Nanobody substitutions against a Mutator family transposase

The target is a Mutator family transposase from Candidatus Venteria ishoeyi, possibly just one domain of it.

Target sequence: MPSSSTSSKEFARRLDSHPALKARMESILNLVEGVGNDVKKADEAERQAIEELRRMGNEVLTDWASQRLVRSEEELRVSQPKVQRSGEKKFYWHTTFGKIAIVEPVFRQPGKCFRPF

Starting nanobody, numbered sequentially along the chain: QVQLQESGGGLVQAGGSLRLSCAASGSISSIIATDWDRQAPGKQRELVATIIINGTTLYADSVKGRFTISRDNAKNTVYLQMNSLKPEDTAVYYCNAHTFGWDSPPTSYWGQGTQVTVSS

In silico complex, binder last:
Amino acid sequence: MPSSSTSSKEFARRLDSHPALKARMESILNLVEGVGNDVKKADEAERQAIEELRRMGNEVLTDWASQRLVRSEEELRVSQPKVQRSGEKKFYWHTTFGKIAIVEPVFRQPGKCFRPF
Amino acid sequence: QVQLQESGGGLVQAGGSLRLSCAASGSISSIIATDWDRQAPGKQRELVATIIINGTTLYADSVKGRFTISRDNAKNTVYLQMNSLKPEDTAVYYCNAHTFGWDSPPTSYWGQGTQVTVSS
Repeated sequence: MPSSSTSSKEFARRLDSHPALKARMESILNLVEGVGNDVKKADEAERQAIEELRRMGNEVLTDWASQRLVRSEEELRVSQPKVQRSGEKKFYWHTTFGKIAIVEPVFRQPGKCFRPF
Repeated sequence: QVQLQESGGGLVQAGGSLRLSCAASGSISSIIATDWDRQAPGKQRELVATIIINGTTLYADSVKGRFTISRDNAKNTVYLQMNSLKPEDTAVYYCNAHTFGWDSPPTSYWGQGTQVTVSS
């Protein structure tokens, strides 16, 4: 069975494949370290933490959707091997973490149109 | 909360090239997508190209292979490289930034536009 834990080197490598999330994690750490123990700055720390978590949620869903699109294309090519990529379409997904921009591929074969979302 | 400044437009002969710039300032970390749109006289505004926060791009069919959108995060600037220009590319080009938008105010912001004129 695969291990449920991740080594520090493997974790760093996984983060490198998600540069927006990596930068977000660094920003969150800077928040903790920069305003940590000063009670007089508690309101500002809370406001900054809310903003960081909102941005993180948006970035998480953006990356999740991107990975879902890759997986959906792979699944489609296996199940419908004659389909061809015929363009892209942009749409916005409105979520608890605000608006997510998504560019999805459009696939066709004679008489059919396929979209992952 | 986000300010956009386009530049790089001008007059160019058919077959020529231009590079448009869209410099962003203000709450730039809230931006999730940046578009280039264009509007020719008497025509509706149309999407030309998009770049989203993860680097994915989209192009209108009429510009594919000729235009390239790119982003320089260090300069907070999005570019549109326009090659093999045609008279039908003549338009005012607008930069439009979309933010993730947490509350009711508008979640998109427009630049002032820059004129591109392609003579035959």

All structures and binding effects described here come from computational prediction, not laboratory measurement.

1. G101K puts a lysine in the nanobody's CDR3, replacing a glycine with no consistent target contact. Predicted binding goes down sharply. The model cannot place the variant with confidence, so the starting design remains the incumbent, the best design so far. The loop may need glycine's small size or backbone freedom.

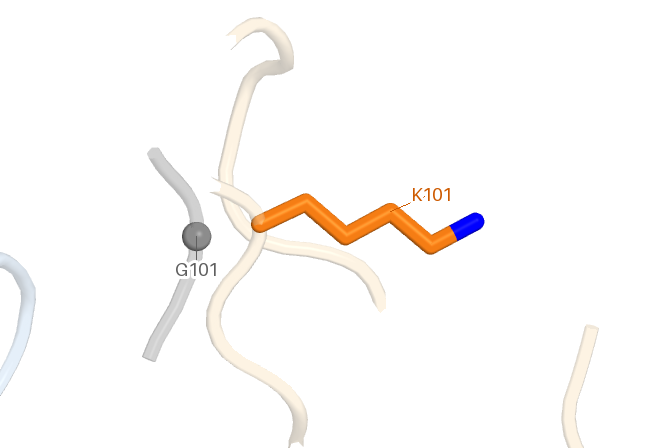
G101K has no target residue near enough to draw; close-ups show the old side chain in gray, the new in orange and target residues in blue. Only one of the repeated predictions is pictured each time, with dashes for its possible hydrogen bonds; some don't hold up in repeat predictions, and the text doesn't count them.

2. W102Q replaces a CDR3 tryptophan that lies against target R54, T96 and F97. This seems to hurt predicted binding badly, and no reliable pose emerges. Glutamine probably cannot replace the broad ring surface offered to the target's arginine and phenylalanine.

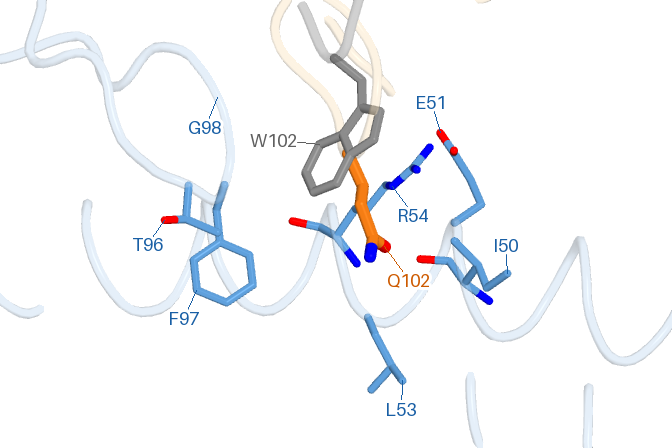
W102Q, overlaid on the earlier design's pose, with target residues including R54, T96 and F97.

3. H98F changes a CDR3 histidine that rests on target Y92 and hydrogen bonds to both Y92 and K99. The variant is predicted to be far less able to bind, and its placement is uncertain. Phenylalanine keeps a ring but has no nitrogens for hydrogen bonding, a likely cause.

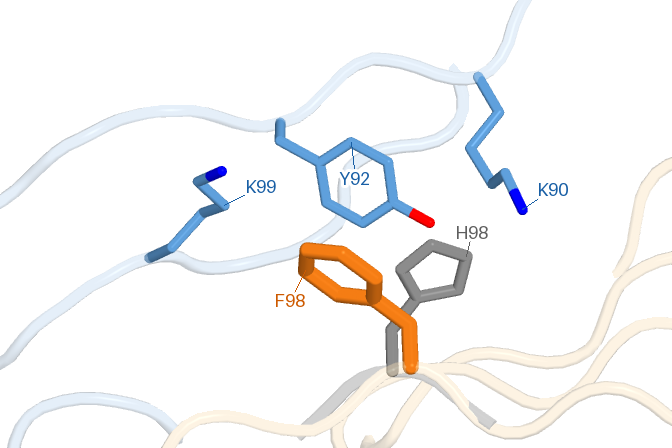
H98F beside target K90, Y92 and K99.

4. G101R tries arginine at the CDR3 glycine that has no stable contact. Against the incumbent, it loses heavily on predicted affinity, with no trustworthy pose. Lysine and arginine are both long and positive, so crowding, repulsion from target R55 or lost loop flexibility could each explain the results.

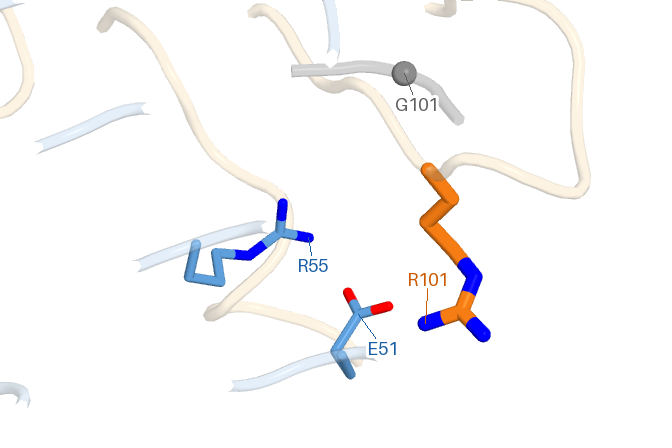
G101R with target E51 and R55.

5. L58Y alters a CDR2 leucine nestled against target strand residues E88, K89, K90 and V103. The resulting affinity is predicted to be compromised, and the model settles on no dependable arrangement. Leucine plausibly fits the valine and the carbon stretches of the charged side chains better than a long, rigid ring does.

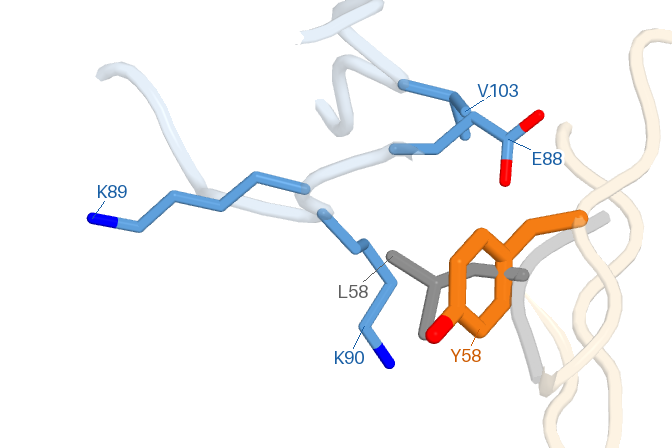
L58Y among target E88, K89, K90 and V103.

6. H98W puts tryptophan in place of the histidine bonded to target Y92 and K99. Modelled binding drops steeply, again without a credible pose. As with phenylalanine, a larger ring probably cannot reproduce histidine's fit and hydrogen bonding.

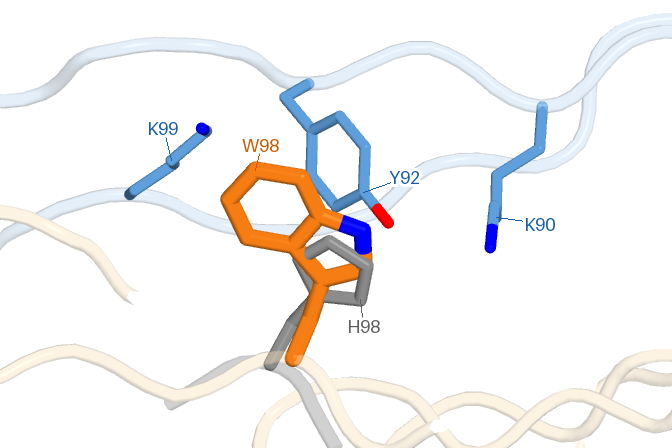
H98W next to target K90, Y92 and K99.

7. S30D changes a CDR1 serine that only grazes target R55. It seems to help predicted binding, and the variant becomes the incumbent. D30 forms a salt bridge with R55, the likely source of the gain. Binder S29 trades hydrogen bonding for packing against that arginine, and binder W102 loses its packing with target T96.

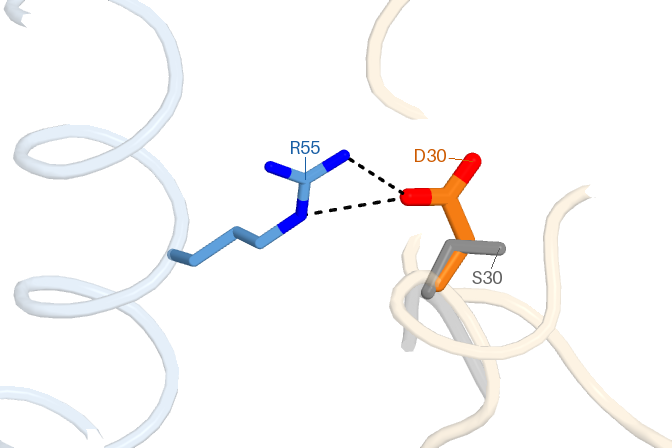
S30D with target R55.

8. Y59Q, on the S30D background, replaces a CDR2 tyrosine in marginal contact with target E88. The variant is predicted to bind about as well as the incumbent and is not kept. Glutamine also just brushes E88, while binder I53 gains contact with target T62. The tyrosine ring appears to add little directly.

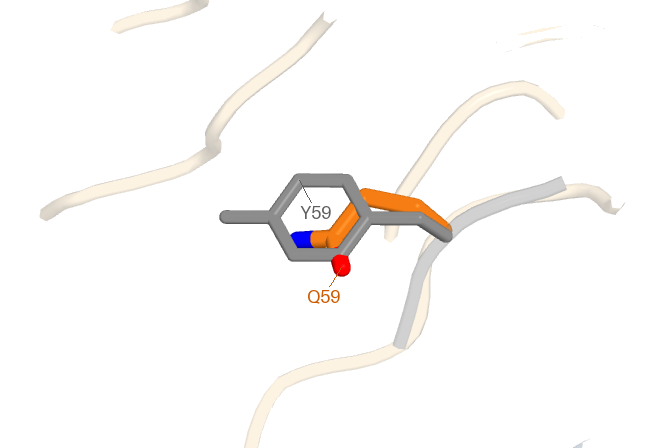
Y59Q, with no target residue close enough to show.

9. W102E swaps the tryptophan, now resting on target R54 and F97, for glutamate. It loses to the incumbent by a wide margin on predicted affinity and cannot be placed reliably. A negative charge near R54 might look attractive, but this result and W102Q suggest that the site needs a large, nonpolar surface.

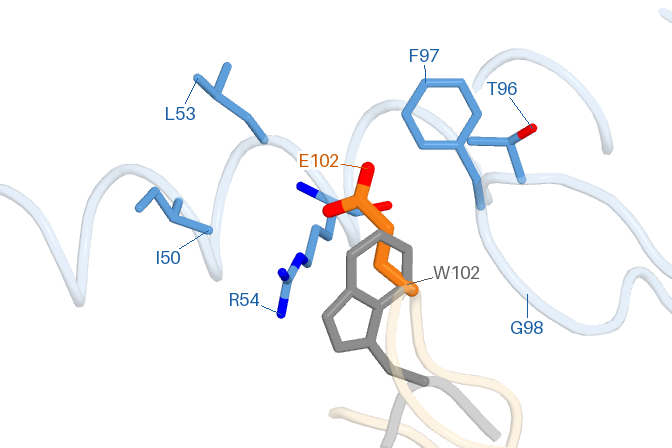
W102E, superimposed on the earlier design's pose, with target residues including R54, F97 and G98.

10. H98F returns with S30D present, where the histidine sits against target Y92 and hydrogen bonds to it. Predicted affinity is severely compromised, and the pose is again unresolved. The CDR1 salt bridge apparently cannot make up for losing this polar ring.

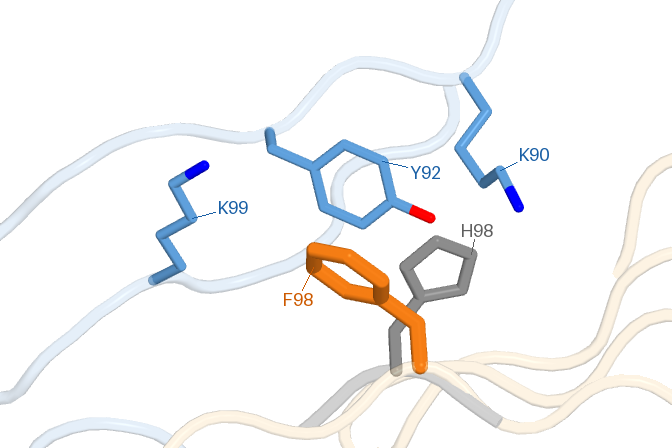
H98F on the S30D background, with target K90, Y92 and K99.

11. S29Y enlarges a CDR1 serine lying against target R55. Predicted binding stays roughly put, so the incumbent stands. Tyrosine keeps the R55 contact and binder I53 picks up target T62, but binder D30 comes close to the like-charged target E51. These effects may offset each other.

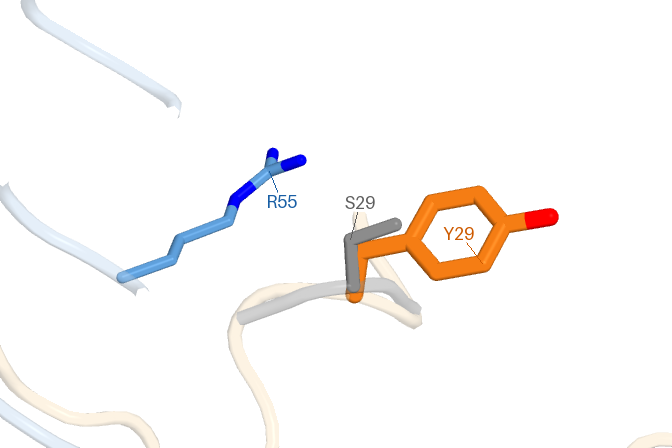
S29Y alongside target R55.

12. I52L moves the branch point of a CDR2 side chain that contacts target A101 and V103. This seems to hurt modelled binding. Leucine still reaches both, but binder I32 loses target Y92, binder N54 loses its packing with target T62, and binder S29 shifts from packing to hydrogen bonding with target R55. Isoleucine's exact shape probably helps seat the surrounding loops.

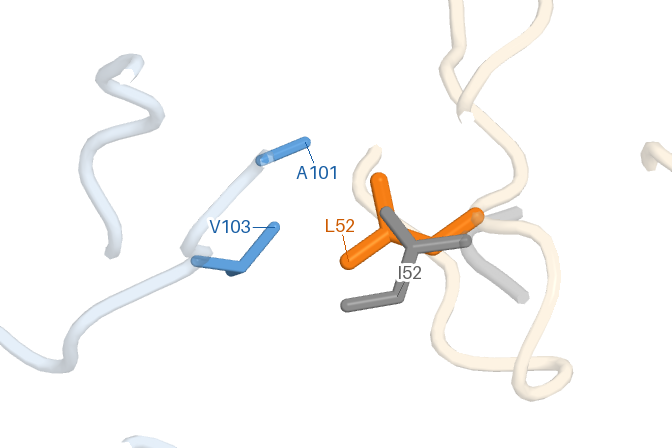
I52L facing target A101 and V103.

13. I53F replaces a CDR2 isoleucine that lightly touches target A20, N58, E59 and T62. The variant is expected to be less able to bind. The ring makes fuller contact with A20, E59 and T62, yet binder S29, I32 and N54 lose their packing with target R55, Y92 and T62, respectively. The extra bulk may push neighbors out of position.

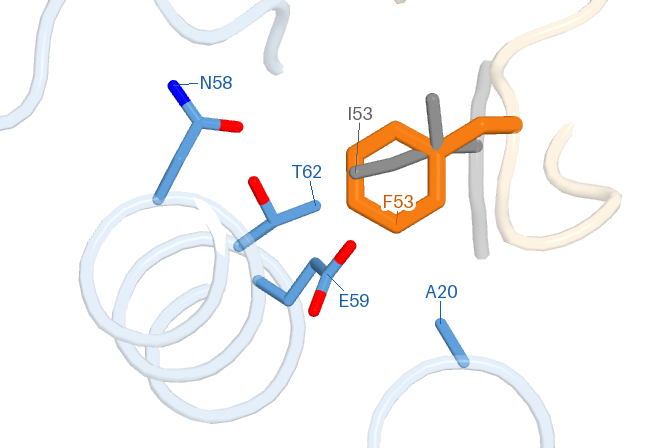
I53F with target A20, N58, E59 and T62.

14. T99P changes a CDR3 threonine that skims target K99. It wins on predicted affinity, making S30D/T99P the incumbent. Proline has just as little contact, but the backbone hydrogen bond with K99 moves from binder F100 to G101. Binder F100 gains target R54 and W102 gains target G98, while binder S29 and I32 lose target R55 and I100, respectively. Proline's restricted backbone probably favors a loop shape that fits better.

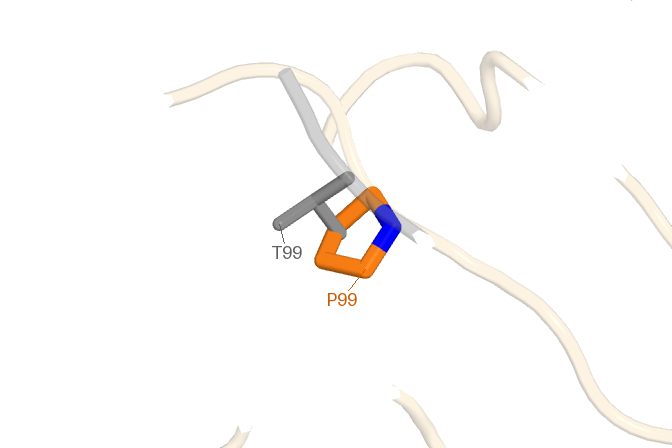
T99P, with no target residue within drawing range.

15. H98L puts leucine at the histidine that contacts and hydrogen bonds to target Y92. The computed affinity is weakened. Leucine still lies against Y92, but the hydrogen bond disappears, as do binder I32's contact with Y92 and binder D103's salt bridge to target K99. Every replacement tried here points to a need for histidine's compact, polar ring.

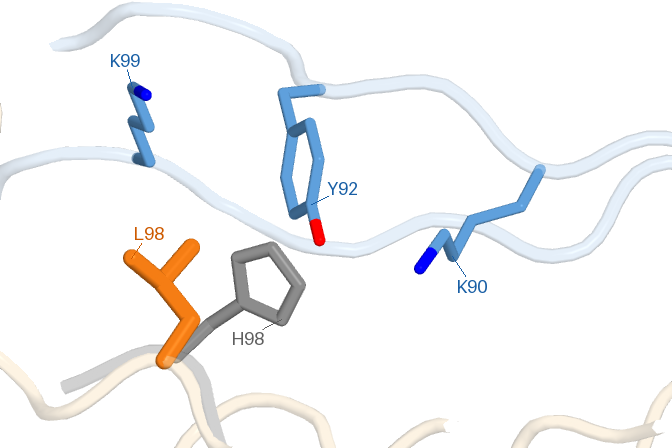
H98L near target K90, Y92 and K99.

16. N54V replaces a CDR2 asparagine that now rests on target T62 and hydrogen bonds to target D63 and S66. Predicted binding falls a long way. Valine retains T62 but cannot make those bonds, which is the likely cost. Binder I53 also loses target E59, and new contacts from binder I32 to target A101 and binder W102 to target T96 do not compensate.

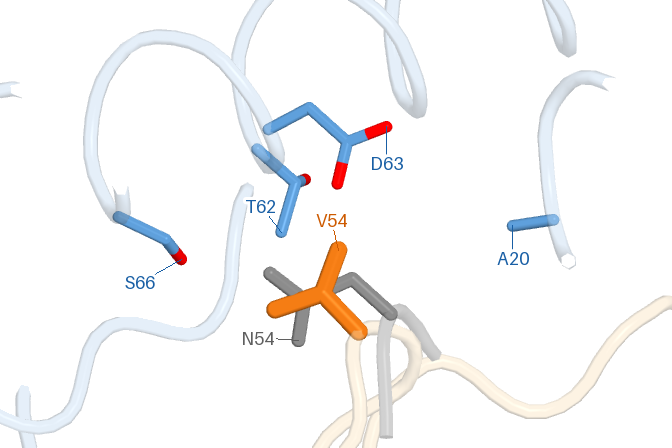
N54V with target A20, T62, D63 and S66.

17. Y59Q is tested on S30D/T99P, where the tyrosine still has only slight contact with target E88. This time it seems to help predicted binding, and it joins the incumbent. Glutamine remains at the fringe of E88 and no other contact changes, so the contacts do not explain the gain. Given the earlier tie, the benefit may depend on T99P or reflect variation between predictions.

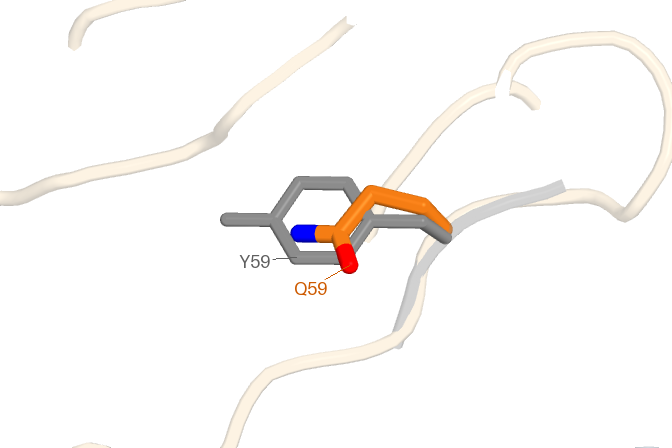
Y59Q on the S30D/T99P background, with no target residue near enough to draw.

18. I52W puts tryptophan at the isoleucine facing target A101 and V103. The variant is predicted to bind far less well, and no convincing pose is found. Since even leucine does worse here, the ring is probably too large for a closely fitted spot.

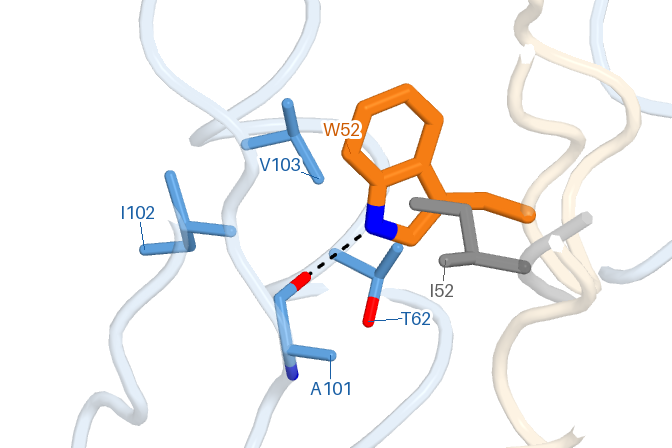
I52W with target T62, A101, I102 and V103.

19. A33W enlarges a CDR1 alanine that makes glancing contact with target Y92 and A101. It loses to the incumbent on predicted affinity. Tryptophan reaches target K90, Y92, K99 and A101, but binder I32 loses Y92 and K99, and binder I53 loses target T62. As with I53F, the new ring seems to gain its contacts at its neighbors' expense.

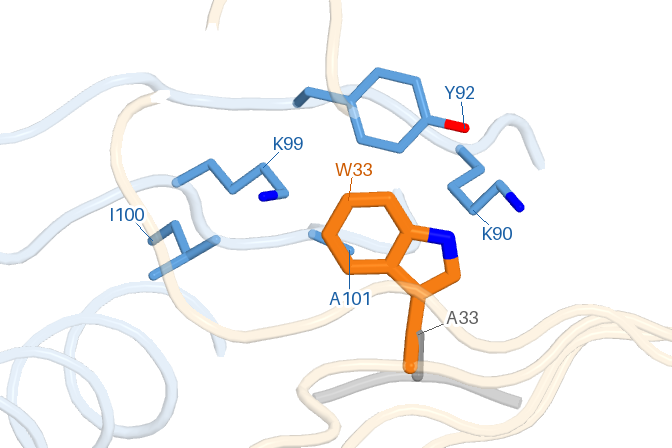
A33W among target K90, Y92, K99, I100 and A101.

The best design overall is S30D/Y59Q/T99P. It is predicted to bind far better than the starting nanobody, with moderate confidence in the modelled interface.

Final sequence: QVQLQESGGGLVQAGGSLRLSCAASGSISDIIATDWDRQAPGKQRELVATIIINGTTLQADSVKGRFTISRDNAKNTVYLQMNSLKPEDTAVYYCNAHPFGWDSPPTSYWGQGTQVTVSS

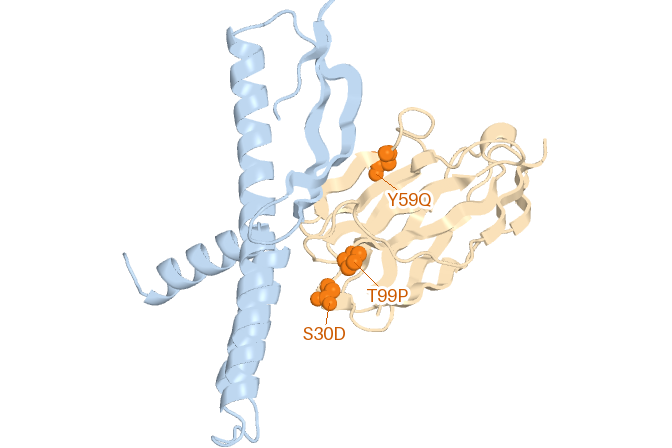
The whole final complex, with the target in pale blue, the binder in pale orange and side chains that differ from the start as orange spheres.

On the target's strands, the predictions favor closely fitted side chains: binder I52 against A101 and V103, binder L58 across E88, K89, K90 and V103, and a small residue at binder position 33, leaving I32 room to reach Y92 and K99. Binder H98 supplies a hydrogen-bonding ring for target Y92. The model also pairs binder D35, K64 and D103 with the opposite charges of target K90, E88 and K99, though no substitution tests these.

Along the target's helical face, the predictions favor an acid at binder position 30 for R55, isoleucine over phenylalanine at 53 beside E59 and T62, and asparagine at 54 for D63 and S66. In CDR3, they favor proline at 99, glycine at 101 with its backbone bonded to target K99, and tryptophan at 102 against target R54, F97 and G98. Binder F100, never varied, covers target R54, R55 and N58. Glutamine at binder position 59 is a less certain preference.

The changes to avoid, on these predictions, are long positive side chains at binder position 101, glutamine or glutamate at 102, loss of hydrogen bonding at 54 or 98, even a switch to leucine at 52, and bulky rings at 33, 52, 53 or 58.